# Nanobody mutations against a DUF982 protein

The target is a DUF982 domain-containing protein from Rhizobiaceae: MNNPWSKPVVVLIGEPPVETTVETTQAAAWAMIEDWPVEDGPLIDRALIVCAEVDGGKRKPEDARAAFVAAAEEAGVLVSA

The starting nanobody, numbered sequentially along its chain: QVQLVESGGGLVQAGDSLTLSCAASGRLSGVYFLGWFRQHPGKEREFVASIHRRSGSTYYADSVKGRFTISRDDVKNMVYLQMNSLKPEDTAVYYCAALEVTIGDSELNLPVYWGQGTQVTVSS

Predicted complex (target, then binder):
Amino acid sequence: MNNPWSKPVVVLIGEPPVETTVETTQAAAWAMIEDWPVEDGPLIDRALIVCAEVDGGKRKPEDARAAFVAAAEEAGVLVSA
Amino acid sequence: QVQLVESGGGLVQAGDSLTLSCAASGRLSGVYFLGWFRQHPGKEREFVASIHRRSGSTYYADSVKGRFTISRDDVKNMVYLQMNSLKPEDTAVYYCAALEVTIGDSELNLPVYWGQGTQVTVSS
């Protein structure tokens, strides 16, 4: 879960919203659990499963990055990917 | 530890209804959501529906909205997927999943548990 992705993702999250750079599967999971502006949703729920599979060694960290970007687009918080 | 056992899959015709069941057992206190995923031949598992343990909120993939309903029975620890107006495109292996969220040693842990899968086949 902690190997940095090749390219960071920047999201606008928290209260008040702050540009936050996310570089790892662990940081993505924390962002989705603690700082997300919307309630749960299908792309968040999928992204959390992908993060779990990366932690278990069953998926590549870049898969979690892609799922996180999709969840951020769904929530309207994606700044750069 | 969470154990999940699916049942209710089968062969049906387009337009039919089918209910999948998932029996959950073990230590369920940390479960964040339970849900259904499906896997079409040669493709990755895709999200179908989820139900969140505390809020009871439900979420659906766009492809199944209005046709599928997820529900639960907390006394029996069962999660159901009611599938109406089935289409050949719904043919897949359906998996029950549970995601836990725990914090240990200042790290977030996301244990995921899967059932064995149940085949749903929708003929035209």

All structures and outcomes here are computed rather than measured, so any statement about binding is a prediction.

## 1. H52->Y and L108->V

What happens to the starting nanobody, our first reference, with H52->Y and L108->V? In CDR2, H52 hydrogen-bonds to target D40 and D45. In CDR3, L108 lies against target A29, W30 and I33, with a backbone hydrogen bond to Q26.

The mutant ranks far worse, and no reliable complex emerges. Two well-connected positions change together, so either could be responsible.

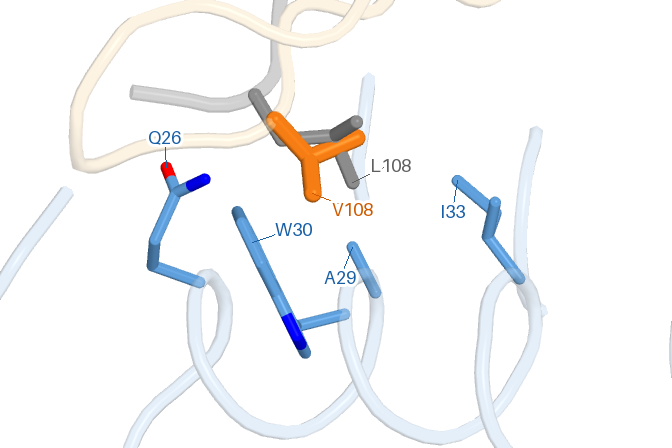
Binder L108->V near target Q26, A29, W30 and I33, with the old side chain gray, the new one orange and target residues blue. The close-ups each come from a single predicted structure, whose polar contacts are dashed; the text counts only contacts that most of the models share.

## 2. Y59->R and L108->P

How do Y59->R and L108->P fare? In CDR2, Y59 rests on the target's D40, G41 and P42, while L108 covers A29, W30 and I33.

The ranking is about level, and the reference stays. Binder R59 forms a salt bridge with target D45 and hydrogen-bonds to the backbone of E39 and G41. Binder P108 keeps only target W30, and binder H52 loses target D40. Gains and losses may cancel.

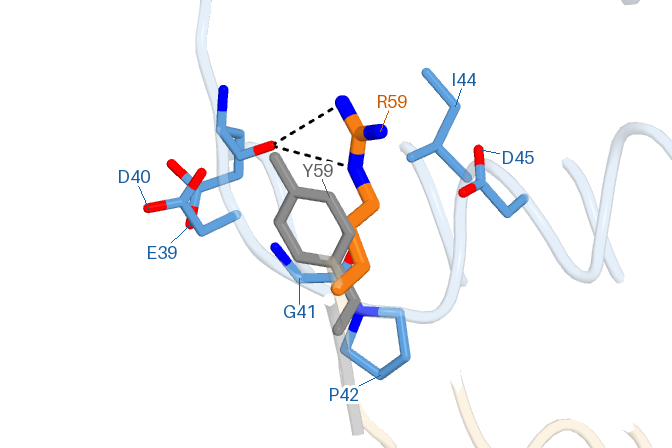
Binder Y59->R beside target E39, D40, G41 and D45.

## 3. F33->Y and V112->A

What follows from F33->Y in CDR1 and V112->A in CDR3? F33 touches target D45 and I49, and V112 touches target I49 and A52.

This mutant ranks about the same and is not kept. Binder Y33 hydrogen-bonds to the backbone of target D45 but leaves I49, while the shorter A112 only grazes the target. The new bond may offset the lost nonpolar contact.

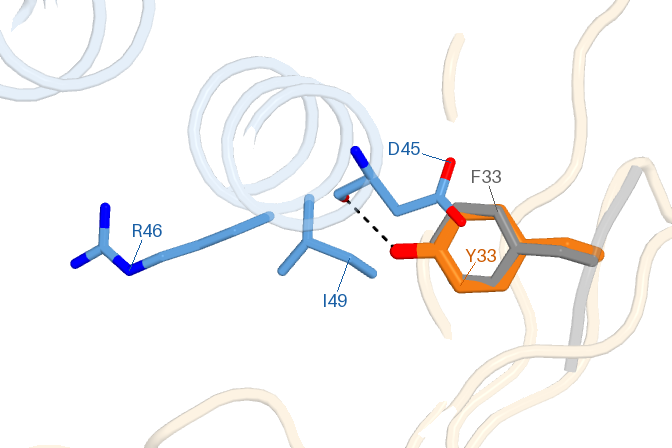
Binder F33->Y beside target D45, R46 and I49.

## 4. Y32->P and S50->P

What do Y32->P and S50->P do? In CDR1, Y32 leans on target I33 and L48. In CDR2, S50 hydrogen-bonds to target D45.

The pair ranks far worse, with no dependable placement on the target. Proline restricts the backbone and lacks serine's hydroxyl, so a distorted loop or a lost bond could be the cause.

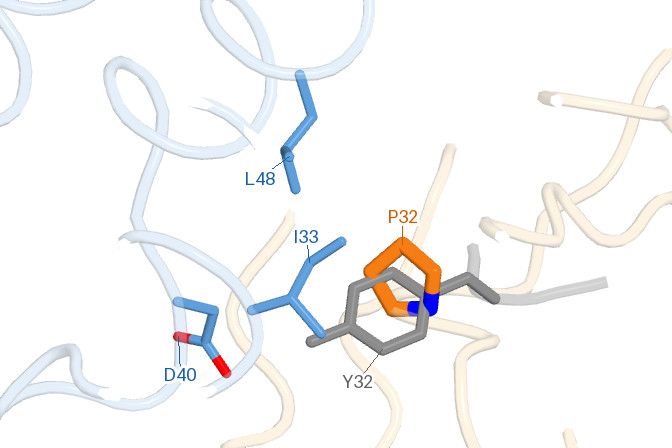
Binder Y32->P near target I33, D40 and L48.

## 5. Y32->V and S50->M

And with Y32->V and S50->M? These replace the same ring against target I33 and L48 and the same hydroxyl bonded to D45.

Again the mutant ranks far worse and cannot be positioned confidently. Like proline, methionine cannot replace serine's bond to target D45, a plausible shared cause, though position 32 also changes both times.

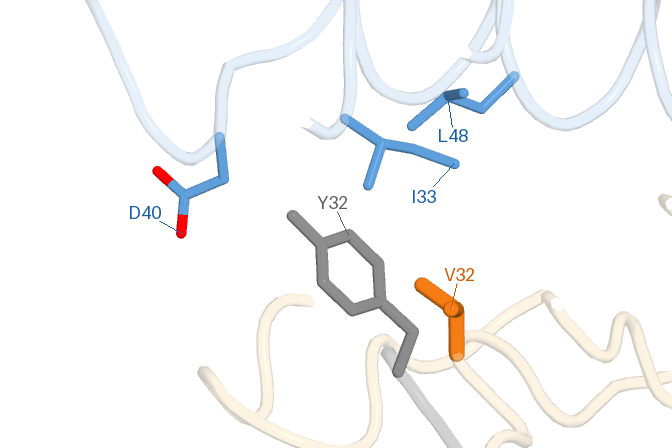
Binder Y32->V near target I33, D40 and L48.

## 6. F33->Y

What does F33->Y do alone? It adds a hydroxyl to the ring touching target D45 and I49.

It ranks far worse, leaving the binding arrangement uncertain. The same mutation is tolerated alongside V112->A in mutant 3, so its effect seems to depend on context. The contacts do not explain the difference.

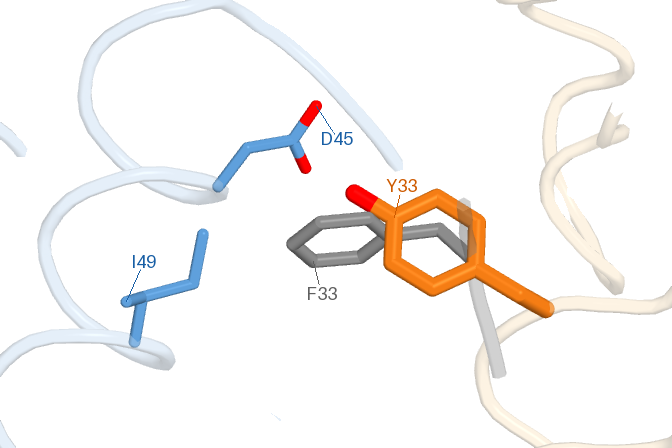
Binder F33->Y near target D45 and I49.

## 7. L99->V

How does L99->V affect CDR3? The leucine sits against target L48 and I49.

The result ranks far worse, without a trustworthy complex. Valine is also nonpolar, but it is shorter and branches nearer the backbone, so it may not reach this patch of target helix.

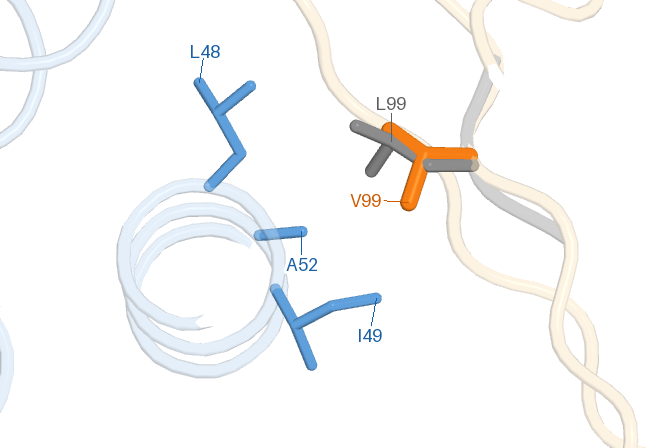
Binder L99->V near target L48, I49 and A52.

## 8. H52->Y

What about H52->Y by itself? The histidine presses against target D40 and D45 and hydrogen-bonds to both.

The mutant ranks far worse, and its placement is unresolved. Histidine's two ring nitrogens probably suit the paired aspartates better than a bulkier tyrosine does. This mutation could account for mutant 1, leaving the effect of L108->V unknown.

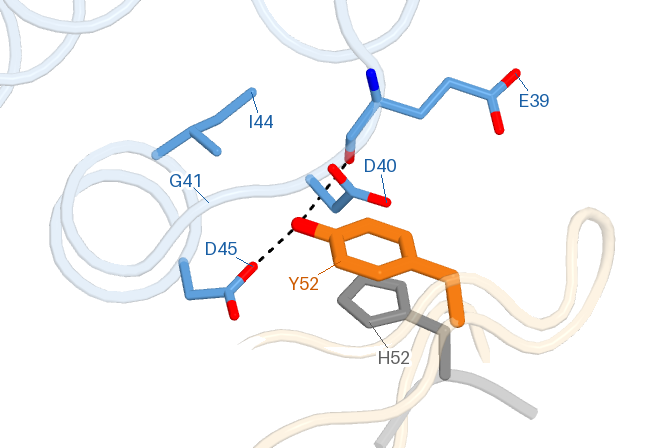
Binder H52->Y near target D40, G41, I44 and D45.

## 9. Y59->F and G104->T

Where do Y59->F and G104->T lead? Y59 covers target D40, G41 and P42, while G104 in CDR3 has no consistent target contact.

This mutant ranks better and becomes the reference. Binder F59 touches the same residues, so the hydroxyl appears dispensable, and T104 makes no lasting contact. Threonine might steady the loop, but the contacts neither explain the gain nor assign it to one mutation.

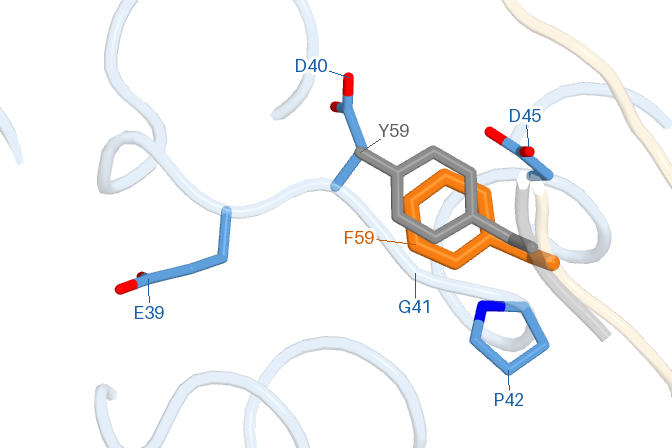
Binder Y59->F beside target D40, G41 and P42.

## 10. I103->V and S106->G

What comes of I103->V and S106->G in CDR3? I103 rests on target W30, which S106 only brushes.

The ranking hardly moves, so the reference stands. Binder V103 still meets target W30 and G106 still skims it, while target I33 trades contact with binder Y32 for L108. A smaller nonpolar side chain seems sufficient at 103.

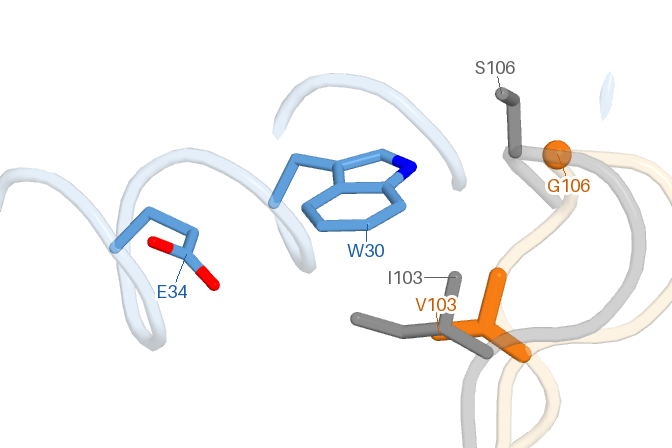
Binder I103->V and S106->G beside target W30 and E34.

## 11. L108->P

How does L108->P fare alone? In this reference, L108 touches target A29 and W30 and makes its backbone hydrogen bond to Q26.

It ranks far worse, with no convincing complex. Proline probably sacrifices both reach and backbone bonding. Mutant 2 may tolerate it because binder R59 compensates, although that mutant also starts from a different reference.

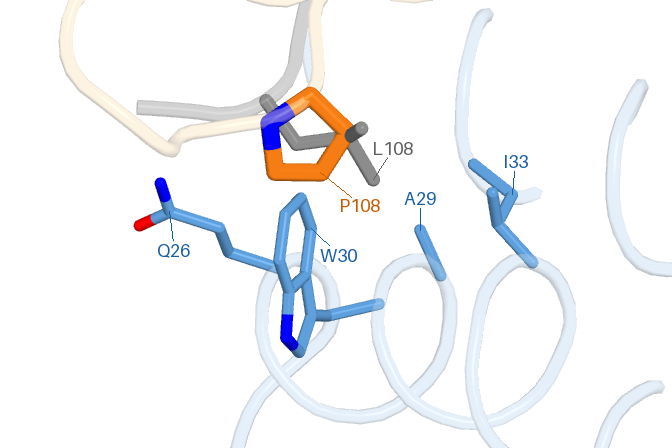
Binder L108->P near target Q26, A29, W30 and I33.

## 12. S50->R and F59->Y

What happens with S50->R and F59->Y? S50 bonds to target D45, and F59 lies over target D40, G41 and P42.

The mutant ranks far worse and finds no reliable orientation. Tyrosine at 59 is compatible with the starting complex, so suspicion falls on the arginine. Its charge complements target D45, but it may be too large for serine's place.

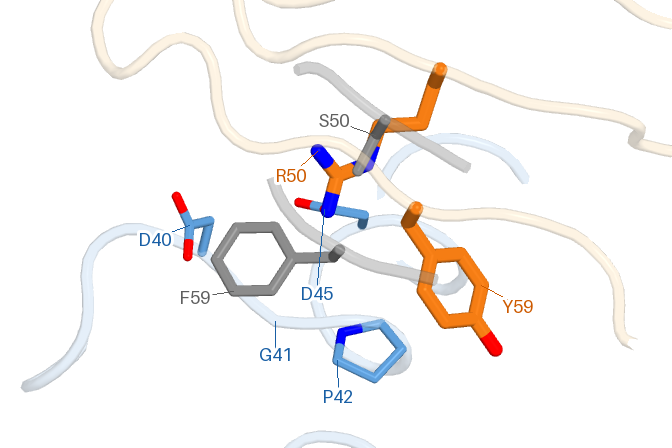
Binder S50->R and F59->Y near target D40, G41, P42 and D45.

## 13. P111->S

What is the effect of P111->S? This CDR3 proline has no regular contact with the target.

The mutant ranks better and takes over as the reference. Binder S111 only grazes target A52. Elsewhere, binder F33 gains target L48 and binder L108 gains I33, although binder H52 loses D40. A freer backbone may let the loop settle against the target's helices.

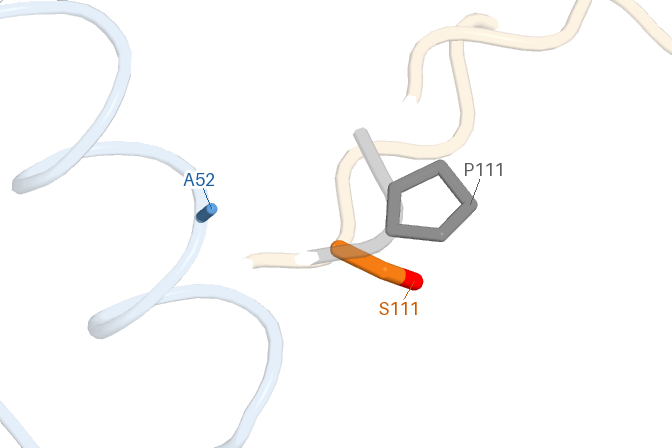
Binder P111->S beside target A52.

## 14. F59->Y

Does F59->Y matter on its own? The phenylalanine covers target D40, G41 and P42.

The two designs rank about equally, and F59 stays. Binder Y59 retains only target G41, yet either ring seems acceptable. This supports S50->R as the problem in mutant 12 and cautions against crediting phenylalanine for mutant 9.

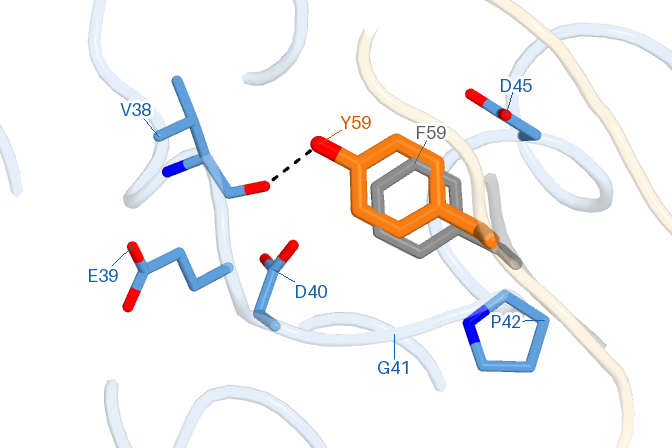
Binder F59->Y beside target D40, G41, P42 and D45.

## 15. S106->G

What does S106->G do by itself? The serine makes only glancing contact with target W30.

The ranking is essentially unchanged, and the reference keeps serine. Glycine skims the same target residue, suggesting that this side chain contributes little.

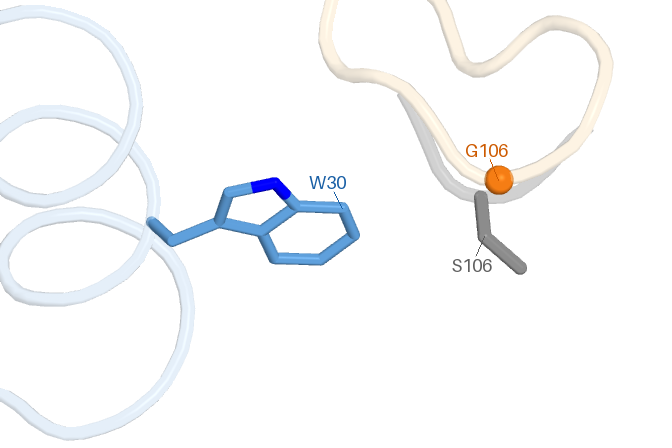
Binder S106->G beside target W30.

## 16. G30->D and Y32->K

How do G30->D and Y32->K change things in CDR1? G30 has no persistent target contact, and Y32 now touches only target L48.

The pair ranks better and becomes the reference. Binder K32 reaches target I33 and L48, probably through its nonpolar stem, while D30 makes no stable contact. Binder H52 regains its hydrogen bond to target D40. These contacts may explain the gain, but neither mutation is tested alone.

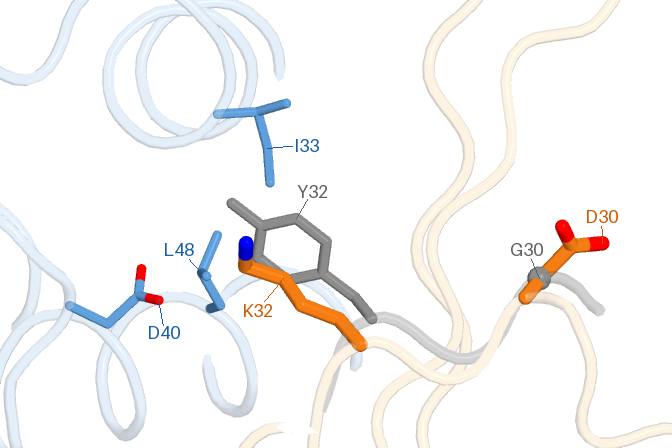
Binder G30->D and Y32->K, with target I33, D40 and L48.

## The resulting design

Mutant 16 is the best overall, carrying G30->D, Y32->K, Y59->F, G104->T and P111->S. It ranks far better than the start and has a confidently predicted interface.

Its sequence is: QVQLVESGGGLVQAGDSLTLSCAASGRLSDVKFLGWFRQHPGKEREFVASIHRRSGSTFYADSVKGRFTISRDDVKNMVYLQMNSLKPEDTAVYYCAALEVTITDSELNLSVYWGQGTQVTVSS

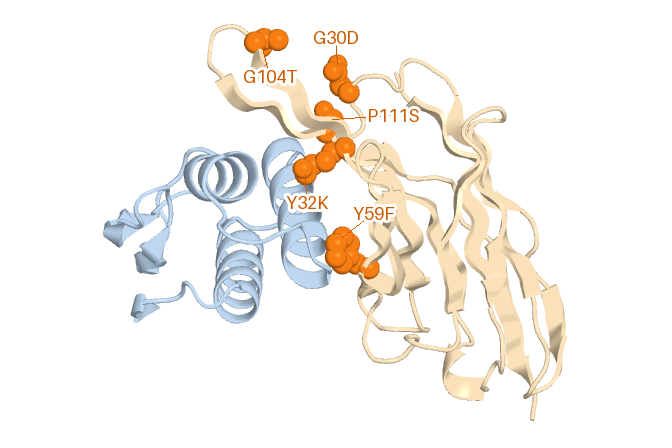
The final complex, with the target pale blue, the binder pale orange and side chains that differ from the start as orange spheres.

## What this target wants

The predictions favor nonpolar cover for the target's helices. Binder F33, F37, L99, V112 and W114 surround target I49, while V101, I103, L108 and L110 cover A29, W30, I33 and A52. Leucine is preferred to valine at binder 99, whereas 103 accepts valine. At binder 32, lysine's long chain can take the place of a ring against target I33 and L48.

At the acidic patch, the models favor compact hydrogen-bond donors: binder S50 for target D45, and binder H52 for D40 and D45. Either phenylalanine or tyrosine suits binder 59, over target G41. Binder framework E44 adds a salt bridge to target R59. Positions with little direct contact also deserve attention, since serine is favored over proline at binder 111.

The predictions argue against the binder mutations H52->Y and L99->V, and against F33->Y or L108->P made alone. Replacing binder S50 also looks risky, although every such mutant carries a second mutation.